User: A proline in a loop of the osmotically inducible protein OsmC, from Bdellovibrio, sits among side chains from two helices of a 94-residue minibinder.

The target sequence is: MRAQVKRIDGHHFKFNVRGMEGDIDVTAPDQAPQGPTPKEMLLAALCCCTGTDVIDLMAKFQVQYDSFELEAKAPLTDKHPKVFSRIDLSYHLKGSSVDATQAVEAAKRSTHQYSGTAAMLSKACPIYYSVWVNDKKVAEDQVHFVSF

The starting binder is: SKISADDKKKLVLVYKYAEKYGADYVKDRYEYWLEQLFEKLGGNLIDLSISIKFDGNTLTITFKSKDKNGKDITVKIILSKKGDKIDIKLEINN

Folding the sequences together gives this model.
Amino acid sequence: MRAQVKRIDGHHFKFNVRGMEGDIDVTAPDQAPQGPTPKEMLLAALCCCTGTDVIDLMAKFQVQYDSFELEAKAPLTDKHPKVFSRIDLSYHLKGSSVDATQAVEAAKRSTHQYSGTAAMLSKACPIYYSVWVNDKKVAEDQVHFVSF
Amino acid sequence: SKISADDKKKLVLVYKYAEKYGADYVKDRYEYWLEQLFEKLGGNLIDLSISIKFDGNTLTITFKSKDKNGKDITVKIILSKKGDKIDIKLEINN
Repeated sequence: MRAQVKRIDGHHFKFNVRGMEGDIDVTAPDQAPQGPTPKEMLLAALCCCTGTDVIDLMAKFQVQYDSFELEAKAPLTDKHPKVFSRIDLSYHLKGSSVDATQAVEAAKRSTHQYSGTAAMLSKACPIYYSVWVNDKKVAEDQVHFVSF
Repeated sequence: SKISADDKKKLVLVYKYAEKYGADYVKDRYEYWLEQLFEKLGGNLIDLSISIKFDGNTLTITFKSKDKNGKDITVKIILSKKGDKIDIKLEINN
């Protein structure tokens, strides 16, 4: 597994992963950012990693849904190195026939067994998750992996 | 004042971004610029702590560090919305 990053200008970097490119930027307040910050990219990667598990498990469980979105929020510590003190992850499902119990089971299996990104980040700080169906919270728990 | 006119304009933008995206966003995105600003104000980066709090009207940026003699120094930049303008106050405590 490999990622390459080139500095473009200032604090603007472009990553390249097997020809797929994206932008990461940390800039001054008077400049338009060209991309998310490195820490924002970690939160996006977490969402995508566990989101992949959940869509596969929901397909296996035959869970019907019209939309599926994830959000991750994290406060930062004050001193260098500024790290996530915690991560709050949320799964958002919408649909008239969403089976909340099986959606929660999919999220649980991802956050306890399958998500490598969640497992790695959970060693750095606590990660809490919640599952929402049609804007109603149906479960909350903590990411938990047996020693790896 | 010790804050330049150019840096005051940038601080007004930091206020607007904190209002839109939250205090943790501006703490992350403007980390290096805030450190440079603190150095311009006579600060020392050793053991530096930057706290950013926003209560919906007032953004407080608190720098805590040590001076050359190892004594605690606190610098606060306080931005408050007054009508359509943002007022900037600098407090330095040794």

How do they meet?

Model: Every structure and outcome here is a computed prediction, with no assay behind it. That proline is the target's P29, touched by K10, L13, V14 and Y17 of binder helix 1, and Y30 and W33 of helix 2. Helix 2 also meets the target's T37, K39 and E40 and, together with binder strand 1, the target loop from P75 to K82.

User: Tell me what D24→N in the binder does to affinity for the target.

Model: Lowers it, by prediction. D24, in helix 2, rests against the target's P75 and hydrogen-bonds to the backbone of its L76. Asparagine has a similar shape without the charge, so the carboxylate may matter, but the mutant has no reliable pose to confirm this. The start remains the working design.

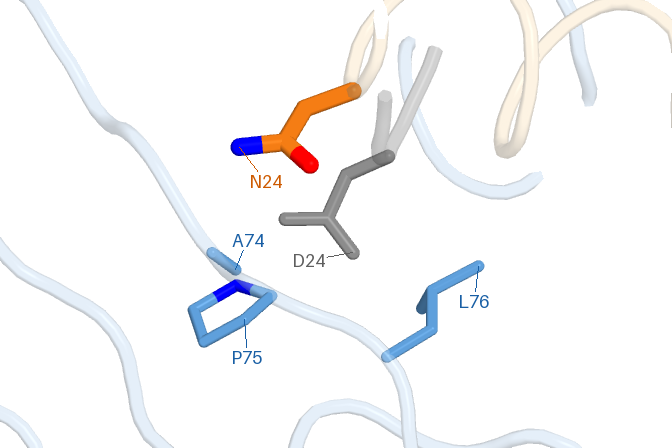
D24→N is shown with the old side chain in gray, the new one in orange, and target residues A74, P75 and L76 in blue. Throughout, dashed lines are the polar contacts of just the one model drawn; a bond that most other predictions lack is treated as absent in the text.

User: What does R29→I do to the strength of the complex?

Model: Weakens it greatly, as modelled. From helix 2, R29 hydrogen-bonds to the target backbone at D25 and G35, lies against P33 and T37, and forms a salt bridge with E40. The mutant cannot be placed with confidence. A short, branched isoleucine may be unable to follow the arginine's path.

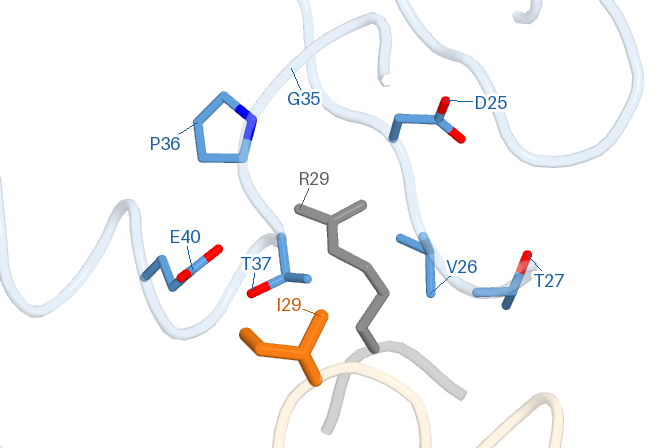
R29→I is shown near the target's D25, G35, T37 and E40.

User: Is the Y32→F mutant a weaker or stronger partner for the target?

Model: Much weaker, the prediction suggests. Y32, in helix 2, touches the target's V26. Phenylalanine lacks only the hydroxyl, yet no dependable pose emerges. The starting contacts show no hydrogen bond from that hydroxyl to the target, so they leave the loss unexplained.

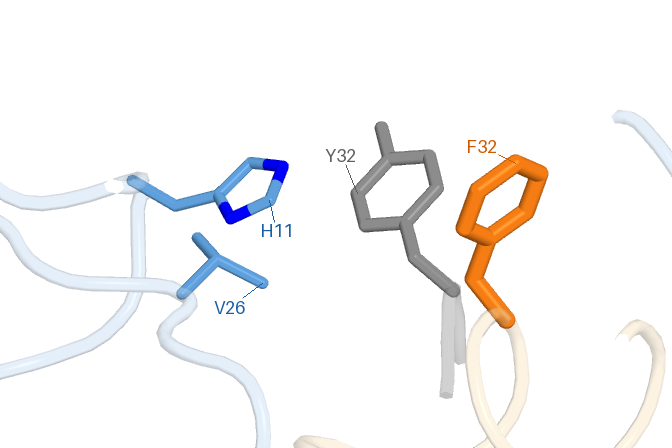
Y32→F is shown beside the target's H11 and V26.

User: What is the expected affinity change for R29→L with Y30→V?

Model: A large decrease is expected. The arginine's polar groups go, as does the helix 2 ring that covers the target's T27, A28 and P29. The mutant's placement is uncertain. Both replacements are shorter and may leave gaps, but their effects cannot be separated.

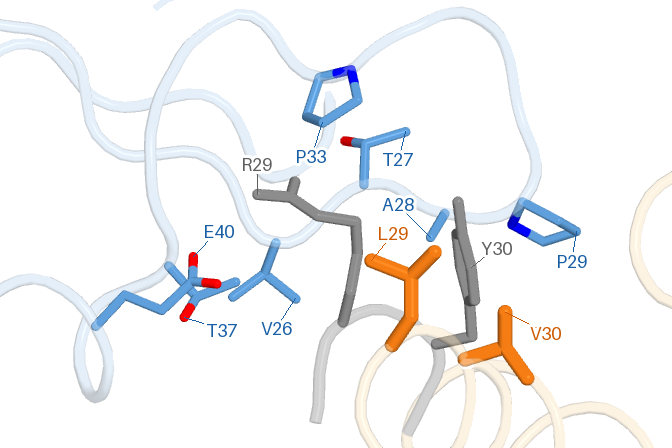
R29→L and Y30→V are shown with the target's T27, A28, P29, P33 and T37.

User: Tell me how S51→Y affects affinity.

Model: It lowers predicted affinity. S51, in strand 1, only grazes the target's D78, so there is little contact to lose. Tyrosine may be too bulky beside that loop, though without a trustworthy pose this is a guess.

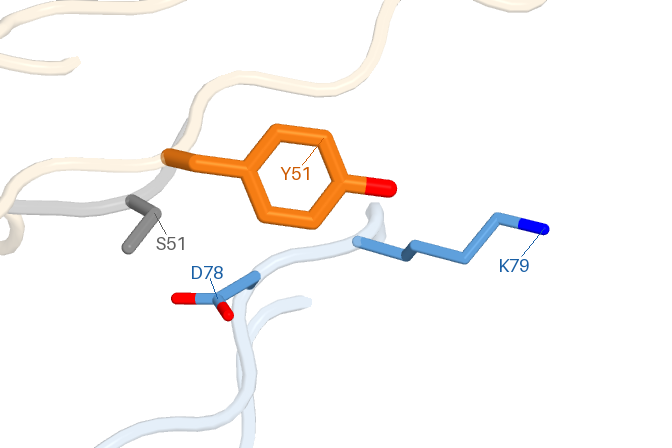
S51→Y is shown next to the target's D78 and K79.

User: What does K27→H do to the strength of the complex?

Model: Strengthens it greatly, by prediction. K27, in helix 2, hydrogen-bonds to the target backbone at L76 and T77, touches L76 and K82, and pairs with D78. Histidine instead rests against the target's K82 and hydrogen-bonds to it. Elsewhere, binder W33 gains contact with target A28, and binder E35 loses its salt bridge to K82. A mostly neutral ring plausibly suits that lysine better than another positive charge does. This becomes the working design.

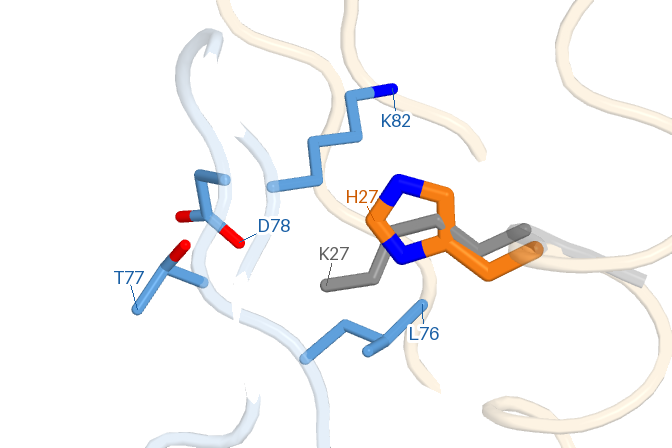
K27→H is shown with the target's L76, T77, D78 and K82.

User: Is a mutant adding Y25→F and R29→K a weaker or stronger partner?

Model: Much weaker, as modelled. Position 25, in helix 2, goes from skimming the target's E40 to resting on it. Lysine at 29 retains the salt bridge that arginine now makes with target D25, but loses the target's E40, T27 and P33. That thinner set of contacts may be the cost, although neither edit is isolated.

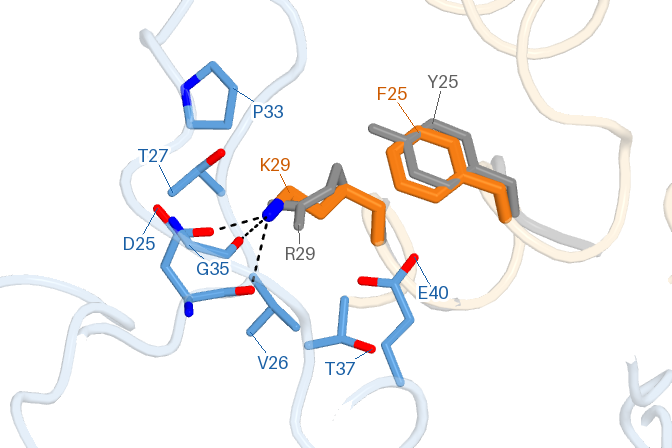
Y25→F and R29→K are shown among the target's D25, T27, P33, T37 and E40.

User: What affinity change is expected for D28→W with E31→T?

Model: A large predicted decrease. Both sit in helix 2. D28 hydrogen-bonds to the target's T37, pairs with its K39 and touches its L76, while E31 hydrogen-bonds to target H80 and pairs with K82. No convincing pose remains. Tryptophan might crowd its site, but this pair alone cannot assign blame.

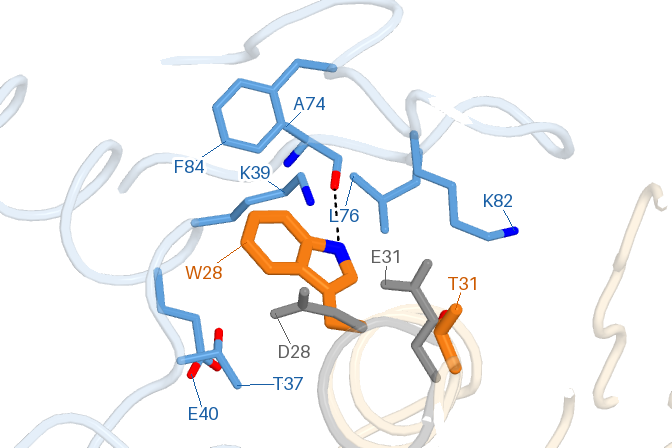
D28→W and E31→T are shown with the target's T37, K39, L76 and K82.

User: Tell me what E35→R does to affinity.

Model: Lowers it, in the prediction. At this helix 2 position, arginine keeps the hydrogen bond to target H80 and adds packing there. The backbones of binder L48 and I50 gain hydrogen bonds to target H80 and K82, respectively. However, binder E31 loses its salt bridge to K82, and binder Y32 loses contact with target H11. Those losses may outweigh the gains.

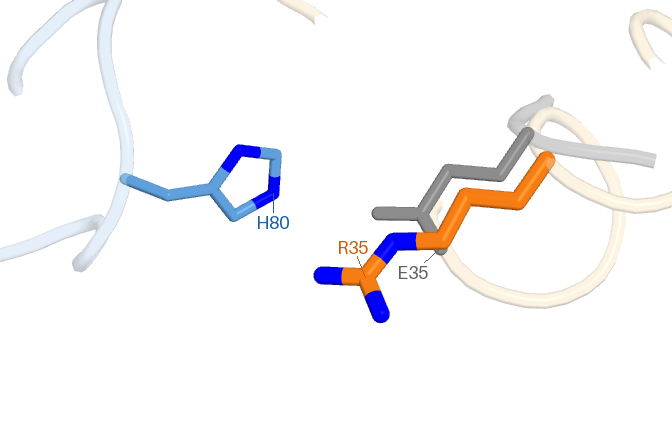
E35→R is shown beside the target's H80.

User: What does S51→P do to the strength of the complex?

Model: Weakens it sharply, as computed. Proline makes fuller contact with target D78 than serine does, while binder W33 slips off target A28. Proline lacks a backbone NH and restricts the chain's shape, so it may distort strand 1.

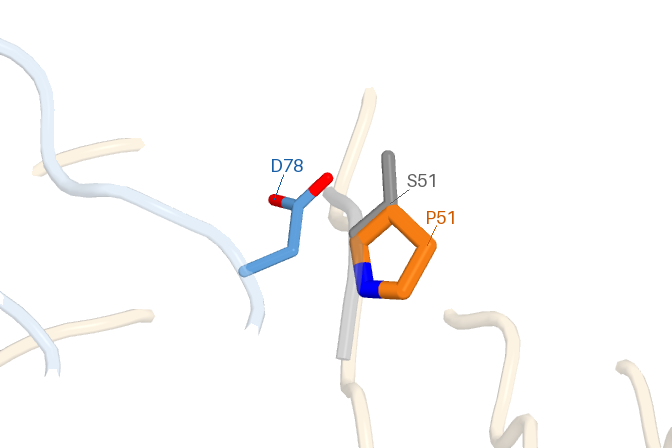
S51→P is shown next to the target's D78.

User: Is the D28→R mutant a weaker or stronger partner?

Model: Far weaker, it appears from the prediction. Aspartate fits among the target's T37, K39 and L76, though close to the like charge of E40. Arginine could in principle pair with that glutamate, but the mutant has no reliable placement. Its bulk, or its charge beside K39, may be the obstacle.

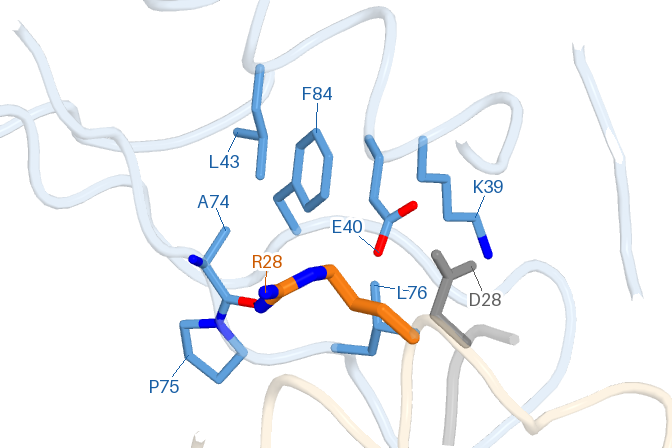
D28→R is shown with the target's K39, E40 and L76.

User: What is the expected affinity change for K10→Y with Y30→M?

Model: A steep decrease is expected. K10, in helix 1, lies along the target's P29 and D30, and binder Y30 covers the same loop from T27 to P29. The new contacts are too uncertain to describe. Both mutants lacking Y30 fare badly, which suggests its ring matters, but each carries a second edit.

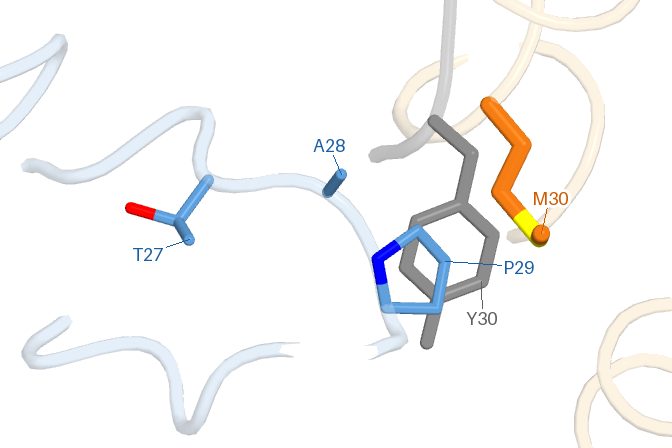
Y30→M is shown against the target's T27, A28 and P29.

User: Tell me what Y25→N with I50→W does to affinity.

Model: Lowers it, as modelled. Asparagine at 25, like tyrosine, hardly reaches target E40. Tryptophan at 50, in strand 1, keeps the backbone-to-backbone hydrogen bond with target D78, and adds packing and a backbone hydrogen bond to target K82. Binder E31 loses its salt bridge to that lysine. Either edit could be responsible, and the contacts do not settle which.

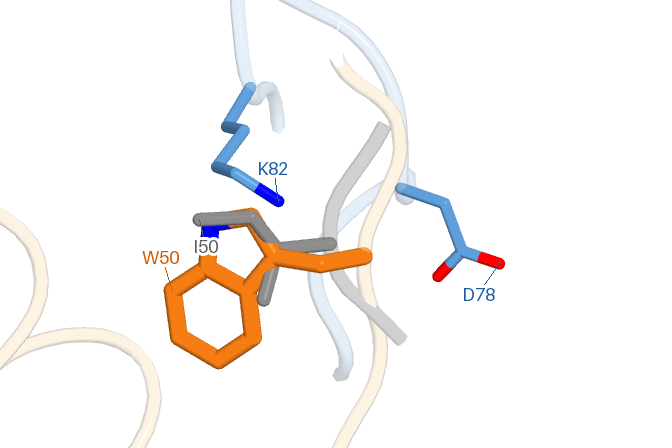
I50→W is shown with the target's D78 and K82.

User: What do E31→T and I50→T together do to the strength of the complex?

Model: Strengthen it, by prediction. T31 still touches target K82 but gives up the glutamate's salt bridge there and its contacts with target H80. T50 keeps the backbone pairing with target D78, and its backbone gains a hydrogen bond to K82. Binder E35 now rests on H80, while binder D28 loses its salt bridge to target K39 and binder W33 leaves target A28.

Two small side chains may let the loop around K82 settle better, though neither earns the credit alone. The new hydrogen bond is not enough to explain the gain, since it also appears in two less favored mutants. Both edits join H27 in the working design.

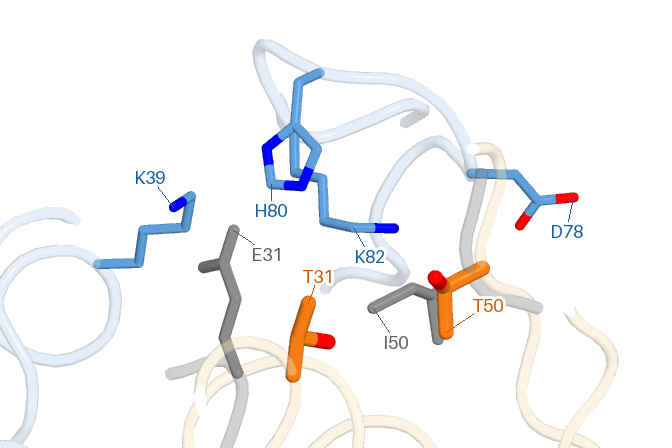
E31→T and I50→T are shown with the target's K39, D78, H80 and K82.

User: Is the R29→M mutant of that design a weaker or stronger partner?

Model: Stronger, the prediction suggests. Methionine gives up the arginine's hydrogen bonds to the target's D25, T27 and G35 and its salt bridge to E40, but keeps P33 and T37 and adds V26. Binder D24 gains target A74 and binder W33 regains A28, while binder H27 stops packing against K82. A flexible, unbranched nonpolar chain seems to suit this patch, which may explain the contrast with isoleucine, although that edit sits in a different background. M29 enters the working design.

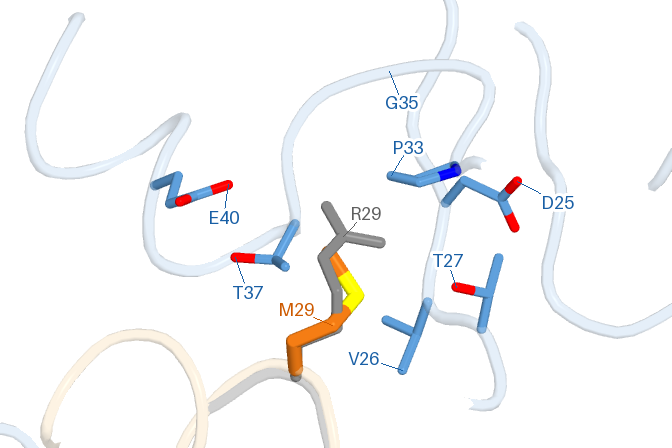
R29→M is shown among the target's D25, V26, P33, T37 and E40.

User: What affinity change is expected for V14→M with D28→L?

Model: A large computed decrease. In helix 1, methionine loses the valine's hold on target P29. Binder K10 and L13 also leave that proline, and K10 leaves target D30, although binder Y17 and M29 now touch P29. Leucine at 28 lies against the target's T37, K39, E40 and L76, but loses the hydrogen bond to T37. That missing bond, a shifted helix 1, or both could explain the drop. Neither edit is kept.

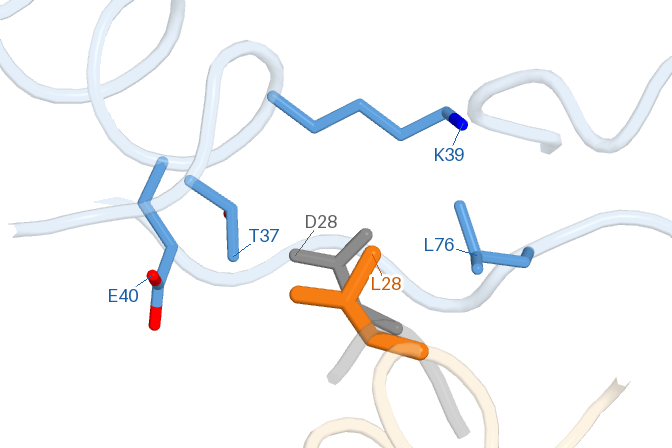
D28→L is shown with the target's T37, K39, E40 and L76.

User: Which design ranks best overall?

Model: The one carrying K27→H, R29→M, E31→T and I50→T, which is predicted to bind far better than the start and has a confidently modelled interface.

Its sequence is: SKISADDKKKLVLVYKYAEKYGADYVHDMYTYWLEQLFEKLGGNLIDLSTSIKFDGNTLTITFKSKDKNGKDITVKIILSKKGDKIDIKLEINN

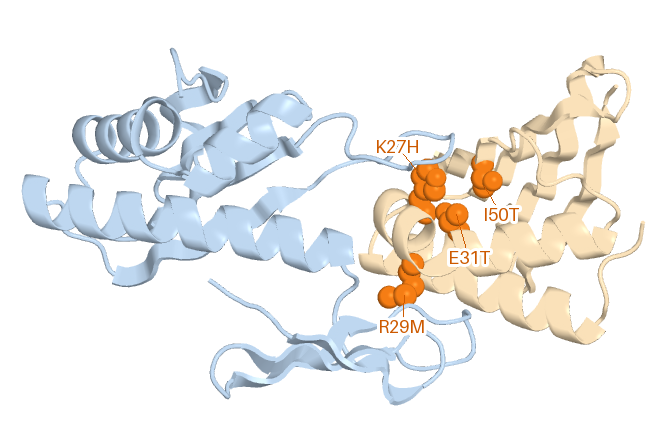
The whole final complex is shown with the target in pale blue, the binder in pale orange, and side chains that differ from the start as orange spheres.

User: What does this target want from a binder?

Model: The predictions favor a largely nonpolar cradle for the target's P29, built from binder K10, L13, V14, Y30 and W33, with K10 also pairing with target D30. Along binder helix 2, they favor aspartate at 24 beside target A74 and P75, aspartate at 28 hydrogen-bonded to target T37, methionine at 29 against target V26, P33 and T37, and tyrosine at 32 beside target H11.

At the target loop from D78 to K82, they favor modest polar side chains on the binder: histidine at 27 and threonine at 31 facing K82, glutamate at 35 facing H80, and serines at 49 and 51 flanking threonine at 50, whose backbone bonds to D78 and K82.

They disfavor asparagine at binder position 24, arginine at 28 or 35, isoleucine at 29, phenylalanine at 32, and tyrosine or proline at 51. Other large residues at 28, and replacements at 10, 14, 25 or 30, also look risky, though that evidence comes only from paired edits. Fit appears to count for more than charge pairing here, since every predicted improvement gives up a salt bridge.